# Minibinder variants against a bacterial BrnT family toxin

Target, a BrnT family toxin: MEFEWDNEKAVANFRKHGVRFEEASSVFGDALAITFNDPLHSVGEHRFLIFGVSHTGLLLVVSFAERGRRIRIISARKAARTERKIYEEDQTH

Starting binder: DPHVLTRAAAERMVREVAAEVKAEVGSTADYTFTVTPREEGGRPFFLVRIEIRGGSAIMRAAPRSPRPHERLIVNLRIAFRFLLQ

Backbone model:
Amino acid sequence: MEFEWDNEKAVANFRKHGVRFEEASSVFGDALAITFNDPLHSVGEHRFLIFGVSHTGLLLVVSFAERGRRIRIISARKAARTERKIYEEDQTH
Amino acid sequence: DPHVLTRAAAERMVREVAAEVKAEVGSTADYTFTVTPREEGGRPFFLVRIEIRGGSAIMRAAPRSPRPHERLIVNLRIAFRFLLQ
Repeated sequence: MEFEWDNEKAVANFRKHGVRFEEASSVFGDALAITFNDPLHSVGEHRFLIFGVSHTGLLLVVSFAERGRRIRIISARKAARTERKIYEEDQTH
Repeated sequence: DPHVLTRAAAERMVREVAAEVKAEVGSTADYTFTVTPREEGGRPFFLVRIEIRGGSAIMRAAPRSPRPHERLIVNLRIAFRFLLQ
């Protein structure tokens, strides 16, 4: 699986959300990740959201598009508190 | 066997979780779903797709794992809560 992104968008995303696109790409290795269709942002190309855990253990929401065999990362953020609570409730001891 | 998730069980779980989340959020939205057996590198899984109001969610479920039902329930709840917002 190969990834690409706009470097200016990666810098802006890190400044705004504190998430590097390199880390965001690791979410695609999460076997428990969920992919959503993002119809509100699908203009000229189909966009998706992936919700899953990064290689450093952060629960992220990553916006992406498919470009042939490549995944283009558009944005990435940490899961909101409400999203994270749902995920954590199923991890009860 | 608690370590085995069948296709039929996965389908029942989709319906049960949908009903629970719809009741929680007060939604009557129609949905469709599929559960498709697949294989990658000799390892079987179910591909679960849910569609509501033109949005969709896709996830994988392992037919054999330590806690396959619990893992699928988590993902289904997240998917339905996202799609029904």

Every structure here, and every gain, loss or tie in binding, is a computational estimate rather than a measurement.

## Strand 3 and its neighbours

The model suggests that R60V leaves affinity lower than in the starting binder, which remains the template. R60, on binder strand 3, only grazes target A31, yet with valine the complex cannot be placed reliably. So faint a contact does not explain the loss.

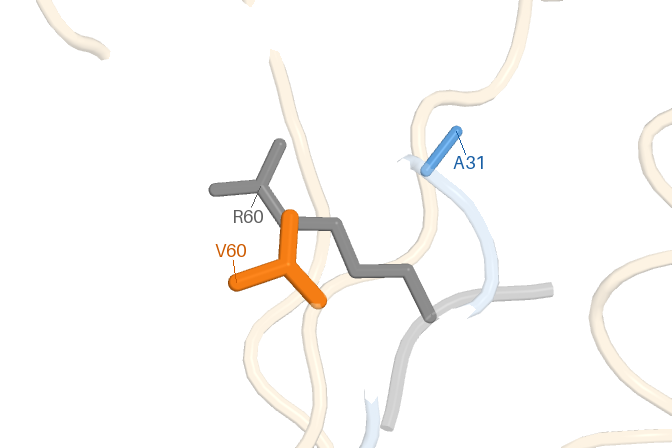
R60V beside target A31, with the old side chain gray, the new one orange and the target blue. In every panel, a dashed line is a polar contact in that particular model; only those that persist from model to model count as bonds in the text.

G55Y seems to enhance predicted affinity, and this variant becomes the template. The strand 3 glycine has no lasting contact, whereas tyrosine lies against target P39. Aromatic rings pair well with proline, which may explain the gain. Elsewhere, binder R77 gains a salt bridge to target D90 and binder R81 bridges to target E89 and D90, while binder M59 and F82 release target I34 and L49, respectively.

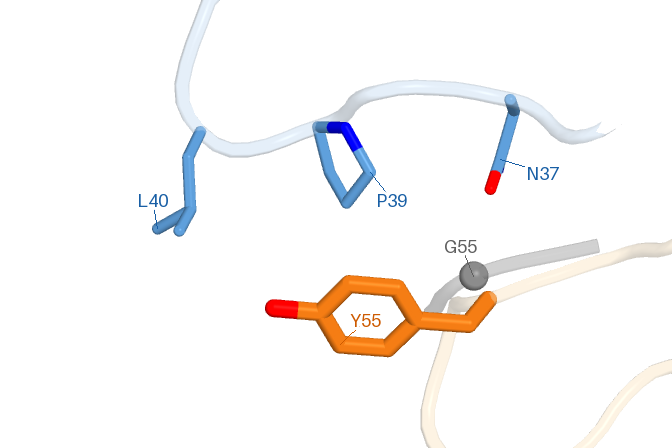
G55Y with target N37, P39 and L40.

The variant combining F45Y and F82M is predicted to bind about the same, so the template stays. Position 45, on strand 2, makes no steady contact with either residue. On helix 2, F82 touches target F36, F51, E83 and I86, of which methionine keeps F36 and E83. Binder M59 regains target I34, and binder R81 loses its bridge to target D90. A sizeable, flexible hydrophobic residue may be an adequate stand-in for the ring.

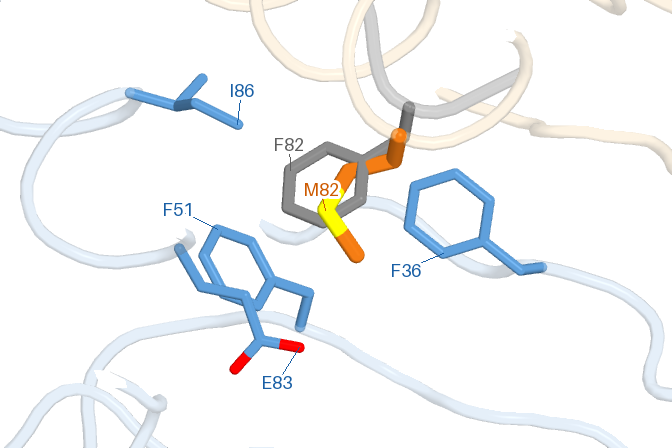
F82M with target F36, F51, E83 and I86.

After S56H, the modelled interface is plausibly as stable as before, and the template keeps serine. This strand 3 residue hydrogen bonds to target N37 through its backbone. Histidine preserves that pairing and adds further hydrogen bonding and packing with N37, but extra contacts bring no clear benefit.

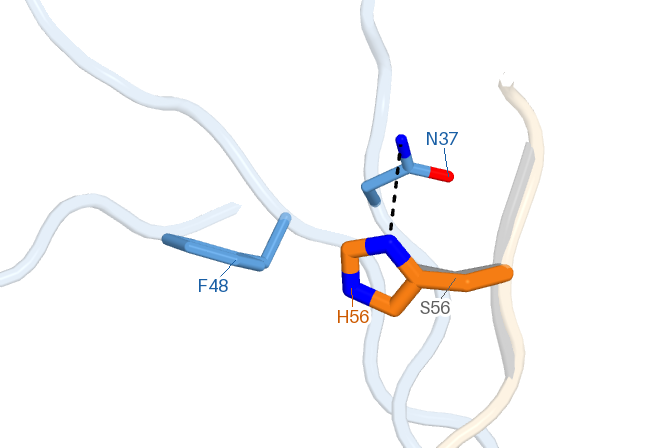
S56H with target N37 and F48.

## Along helix 2

The model suggests that N75R leaves affinity where it was, and the mutation is not kept. Asparagine rests against target I34. Arginine does too, while also reaching target L32 and hydrogen bonding to the backbone of target A31. Binder F82, however, loses target F51, E83 and I86, so gains at one part of the helix may be cancelled at another.

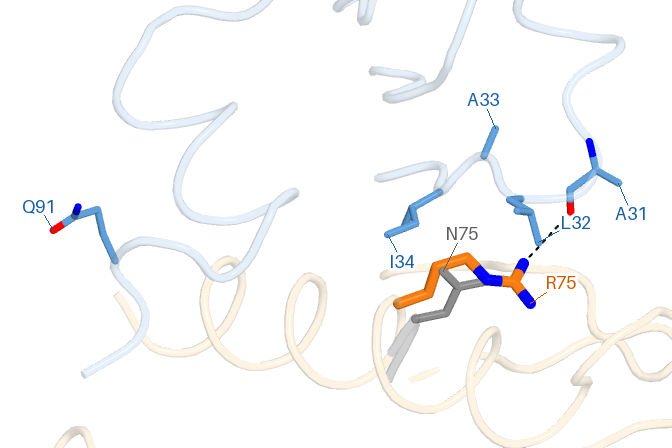
N75R with target A31, L32, A33, I34 and Q91.

F82D seems to diminish computed affinity sharply and is set aside. Phenylalanine sits among target F36, F51, E83 and I86, while the aspartate variant has no dependable binding pose. A likely reason is the cost of burying a negative charge in a mostly hydrophobic patch, next to an acidic residue.

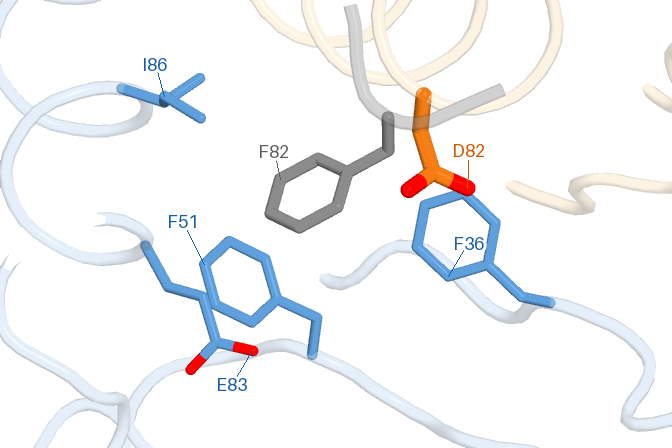
F82D with target F36, F51, E83 and I86.

With R81Q, the prediction is weaker binding, so the template is unchanged. Arginine leans on target I86 and forms salt bridges with target E89 and D90. The shorter, neutral glutamine only brushes I86, and binder F82 loses its own contact there. This acidic stretch of the target appears to favor a positive partner.

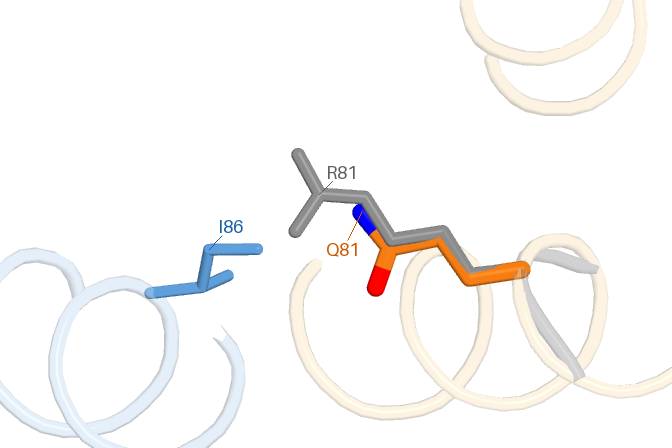
R81Q near target I86, with the old binder laid onto the new pose.

After R71E and A79E together, the modelled interface is plausibly far less stable, and neither is kept. In the template, binder R71 lies against target L32 and binder A79 skims target I34 and F36. The variant cannot be positioned with confidence. Glutamates probably suit this nonpolar surface poorly, though their separate effects are unknown.

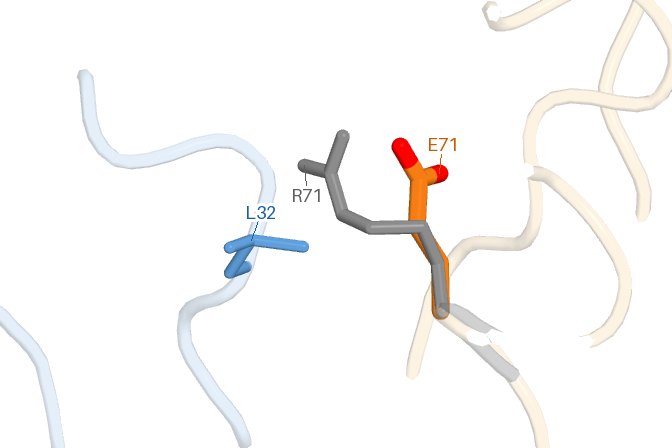
R71E near target L32, with the variant laid onto the template's pose.

## Strand 3 and helix 2 together

The model suggests that I58T with V74H leaves affinity much higher than before, and both join Y55 in the template. On strand 3, threonine keeps isoleucine's backbone pairing with target T35. On helix 2, histidine touches target D90 as valine does, while binder R77 loses its salt bridge to D90. Threonine is β-branched and suits a strand, and a polar histidine may be a better neighbour for aspartate. Still, the contacts do not explain so large a gain, and neither mutation can take the credit alone.

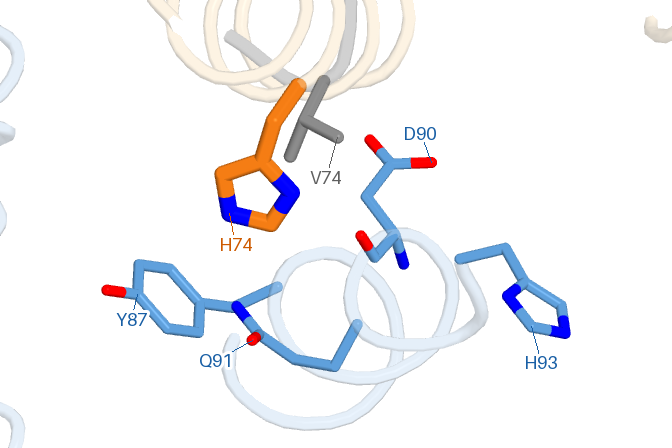
V74H with target Y87, D90, Q91 and H93.

S56Q seems to diminish predicted affinity, so serine stays. Glutamine retains the backbone hydrogen bonds to target N37 and adds packing against it, and binder I78 picks up target F51. These additions leave the decline unexplained.

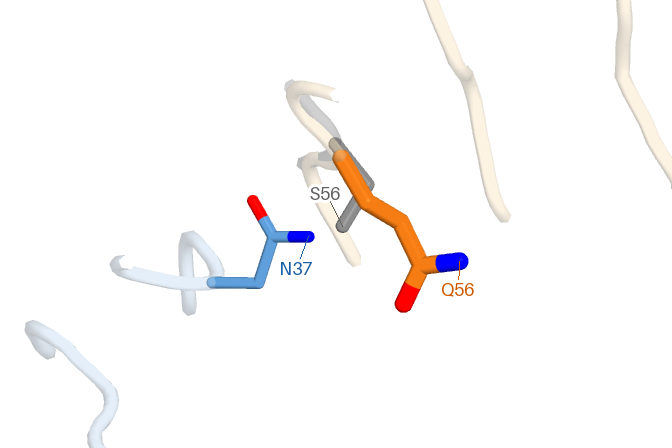
S56Q with target N37.

The variant carrying A57Q and Q85V is expected to bind far worse and is dropped. In the template, A57 on strand 3 sits against target F36, and the binder's terminal Q85 lightly meets target I86. No trustworthy pose emerges for the variant. Glutamine may be too large and polar for alanine's place, but its effect cannot be separated from that of Q85V.

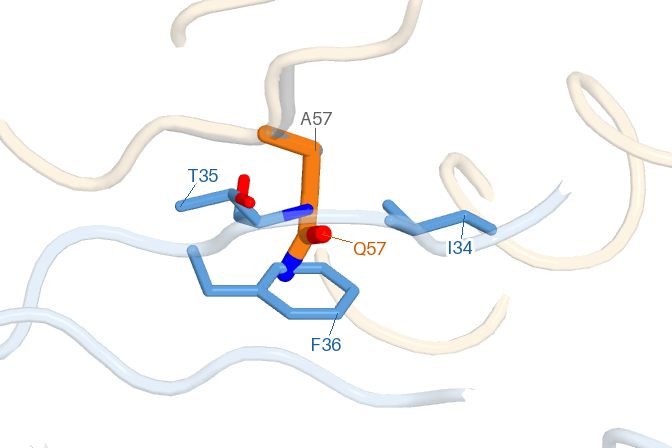
A57Q near target I34, T35 and F36, with the variant laid onto the template's pose.

## The loop before strand 3

After G54Q, the computed interface is plausibly much less stable, and the template keeps glycine. The backbone hydrogen bond to target N37 survives and glutamine adds contact with target P39, but the binder shifts on the target. Glycine allows backbone angles that other residues adopt poorly, and this loop may need them.

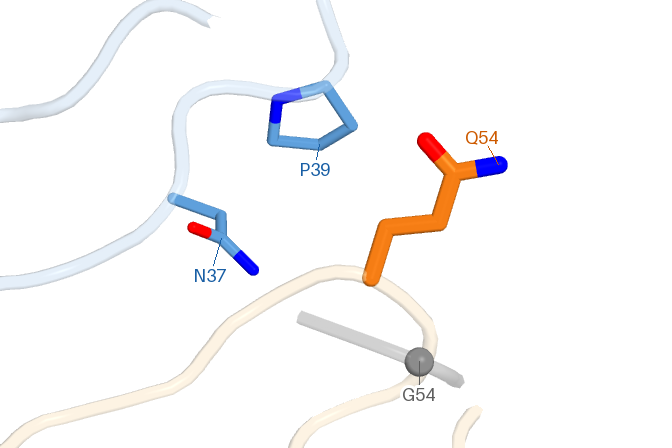
G54Q with target N37 and P39, with the old binder laid onto the new pose.

The model suggests that G54Y leaves affinity far lower, and glycine again stays. Where the template hydrogen bonds to target N37, this variant has no reliable placement at all. Poor results from such different side chains point to a need for glycine's flexibility or small size.

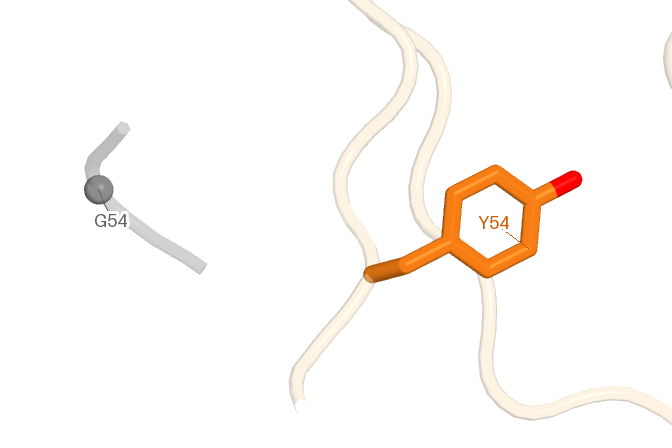
G54Y laid onto the template's pose, with no target residue close enough to draw.

## The end of helix 2 and the neighbouring strand

F82A with Q85Y seems to diminish modelled affinity, and the pair is not kept. Alanine retains target F36 but gives up target F51, E83 and I86. Tyrosine at the terminus trades a light touch on target I86 for no steady contact. Binder H74 and I78 gain target Y87 and F51, respectively. The space left by the ring is a plausible cause of the decline, although Q85Y may contribute.

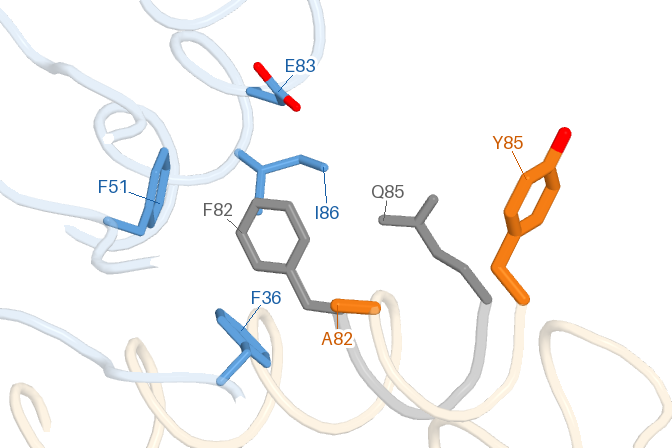
F82A and Q85Y with target F36, F51, E83 and I86.

For L83F, the prediction is much weaker binding, so leucine stays. It nestles against target F36 in the template, whereas the variant finds no convincing pose. Both residues are hydrophobic, which suggests that the larger, stiffer ring does not fit.

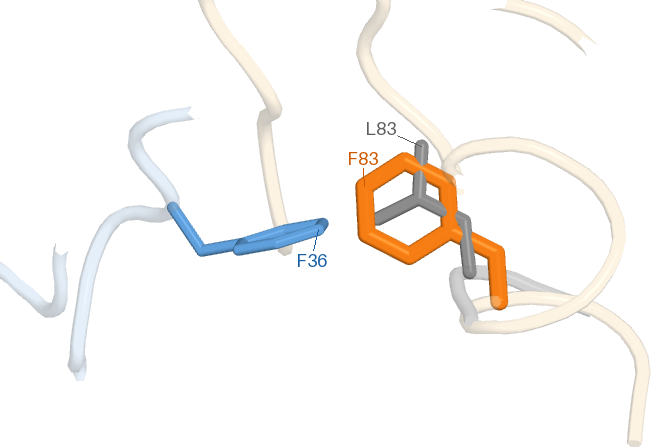
L83F near target F36, with the variant laid onto the template's pose.

After T58Q and H74L, the predicted interface is plausibly far less stable, and the template stands. Position 58 still pairs with the backbone of target T35, and position 74 still touches target D90. Binder S56 gains a hydrogen bond to target N37 and binder R77 regains its bridge to D90, but binder N75 loses its hydrogen bond to the backbone of target L32. Losing β-branching at 58, polarity at 74, or both may be responsible.

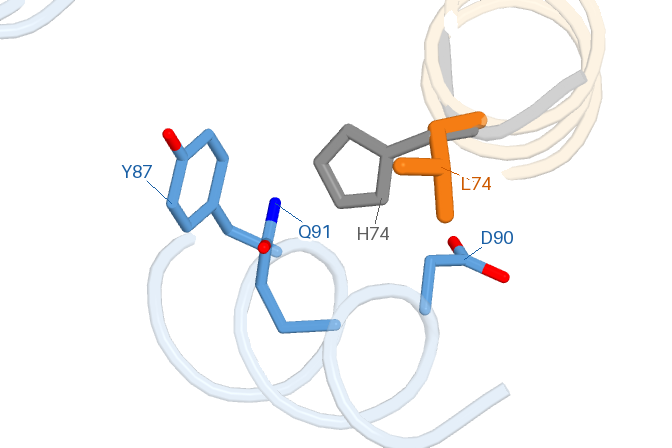
H74L with target Y87, D90 and Q91.

The model suggests that R81K leaves affinity higher than before, and lysine enters the template. In the template it replaces, R81 touches target I86 without the salt bridges seen earlier. Lysine keeps I86 and bridges to target E89 and D90, while binder I78 gains target F51 and I86. Lysine may simply place its positive charge better in this setting.

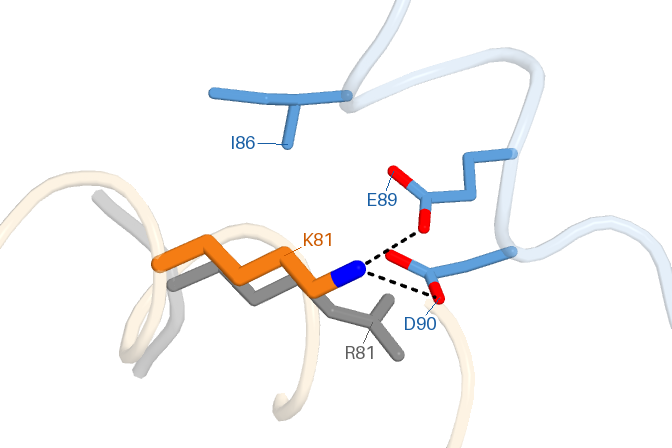
R81K with target I86, E89 and D90.

M59L with F82Y seems to diminish computed affinity greatly, and neither is carried forward. On strand 3, leucine grazes target A33 and I34 just as methionine does. Tyrosine keeps target F36 but loses target F51, E83 and I86, and binder I78 also loses I86. The added hydroxyl may be hard to accommodate in this patch, though M59L cannot be excluded as a cause.

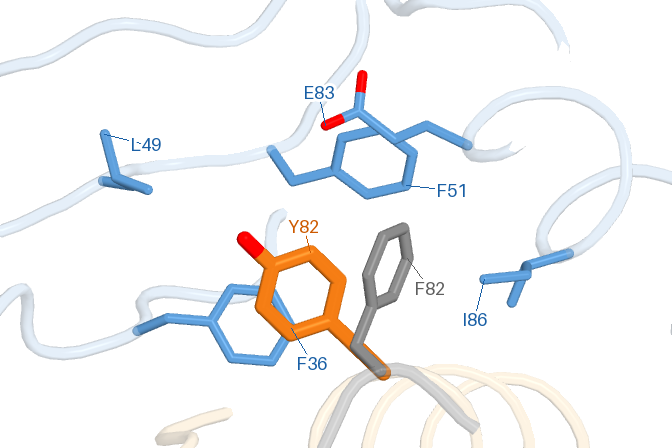
F82Y with target F36, L49, F51, E83 and I86.

## The whole interface

The best design of the series carries G55Y, I58T, V74H and R81K. It is predicted to bind far better than the starting binder, with a confidently modelled interface.

Final binder: DPHVLTRAAAERMVREVAAEVKAEVGSTADYTFTVTPREEGGRPFFLVRIEIRGYSATMRAAPRSPRPHERLIHNLRIAFKFLLQ

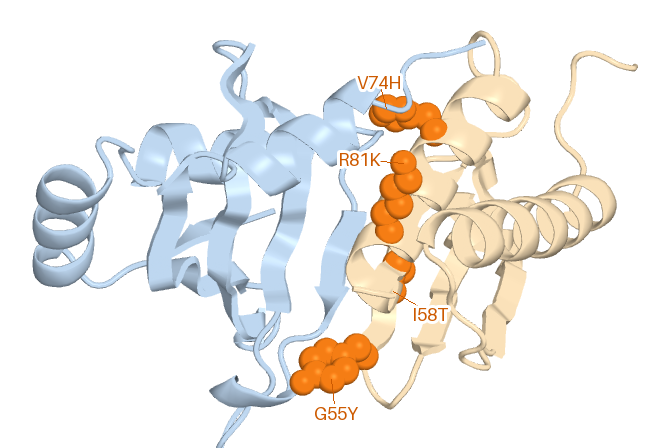
The final complex, with the target pale blue, the binder pale orange and side chains that differ from the start as orange spheres.

The predictions favor a binder that pairs a strand with the target's strand and lays a helix over the adjacent hydrophobic surface. The backbones of binder S56 and T58 bond to target N37 and T35. Around them, the favored residues are glycine at 54, an aromatic tyrosine at 55 against target P39 and, tentatively, a small residue at 57 against target F36.

On helix 2, binder I78 covers target I34, F51, I86 and Y87, while binder F82 and L83 meet at target F36. Position 82 appears to want a large nonpolar side chain, and 83 prefers leucine to phenylalanine. Binder R71 and N75 hold the region around target L32. Binder H74, R77 and K81 face the acidic stretch at target E89 and D90, where a positive charge at 81 is favored. T58 and H74 are supported only as a pair.

The predictions argue against replacing binder G54, adding bulk at 83, neutralizing 81, or pointing acidic residues at the target's hydrophobic surface. Extra contacts alone, as at binder 56 and 75, are no reason to expect tighter binding.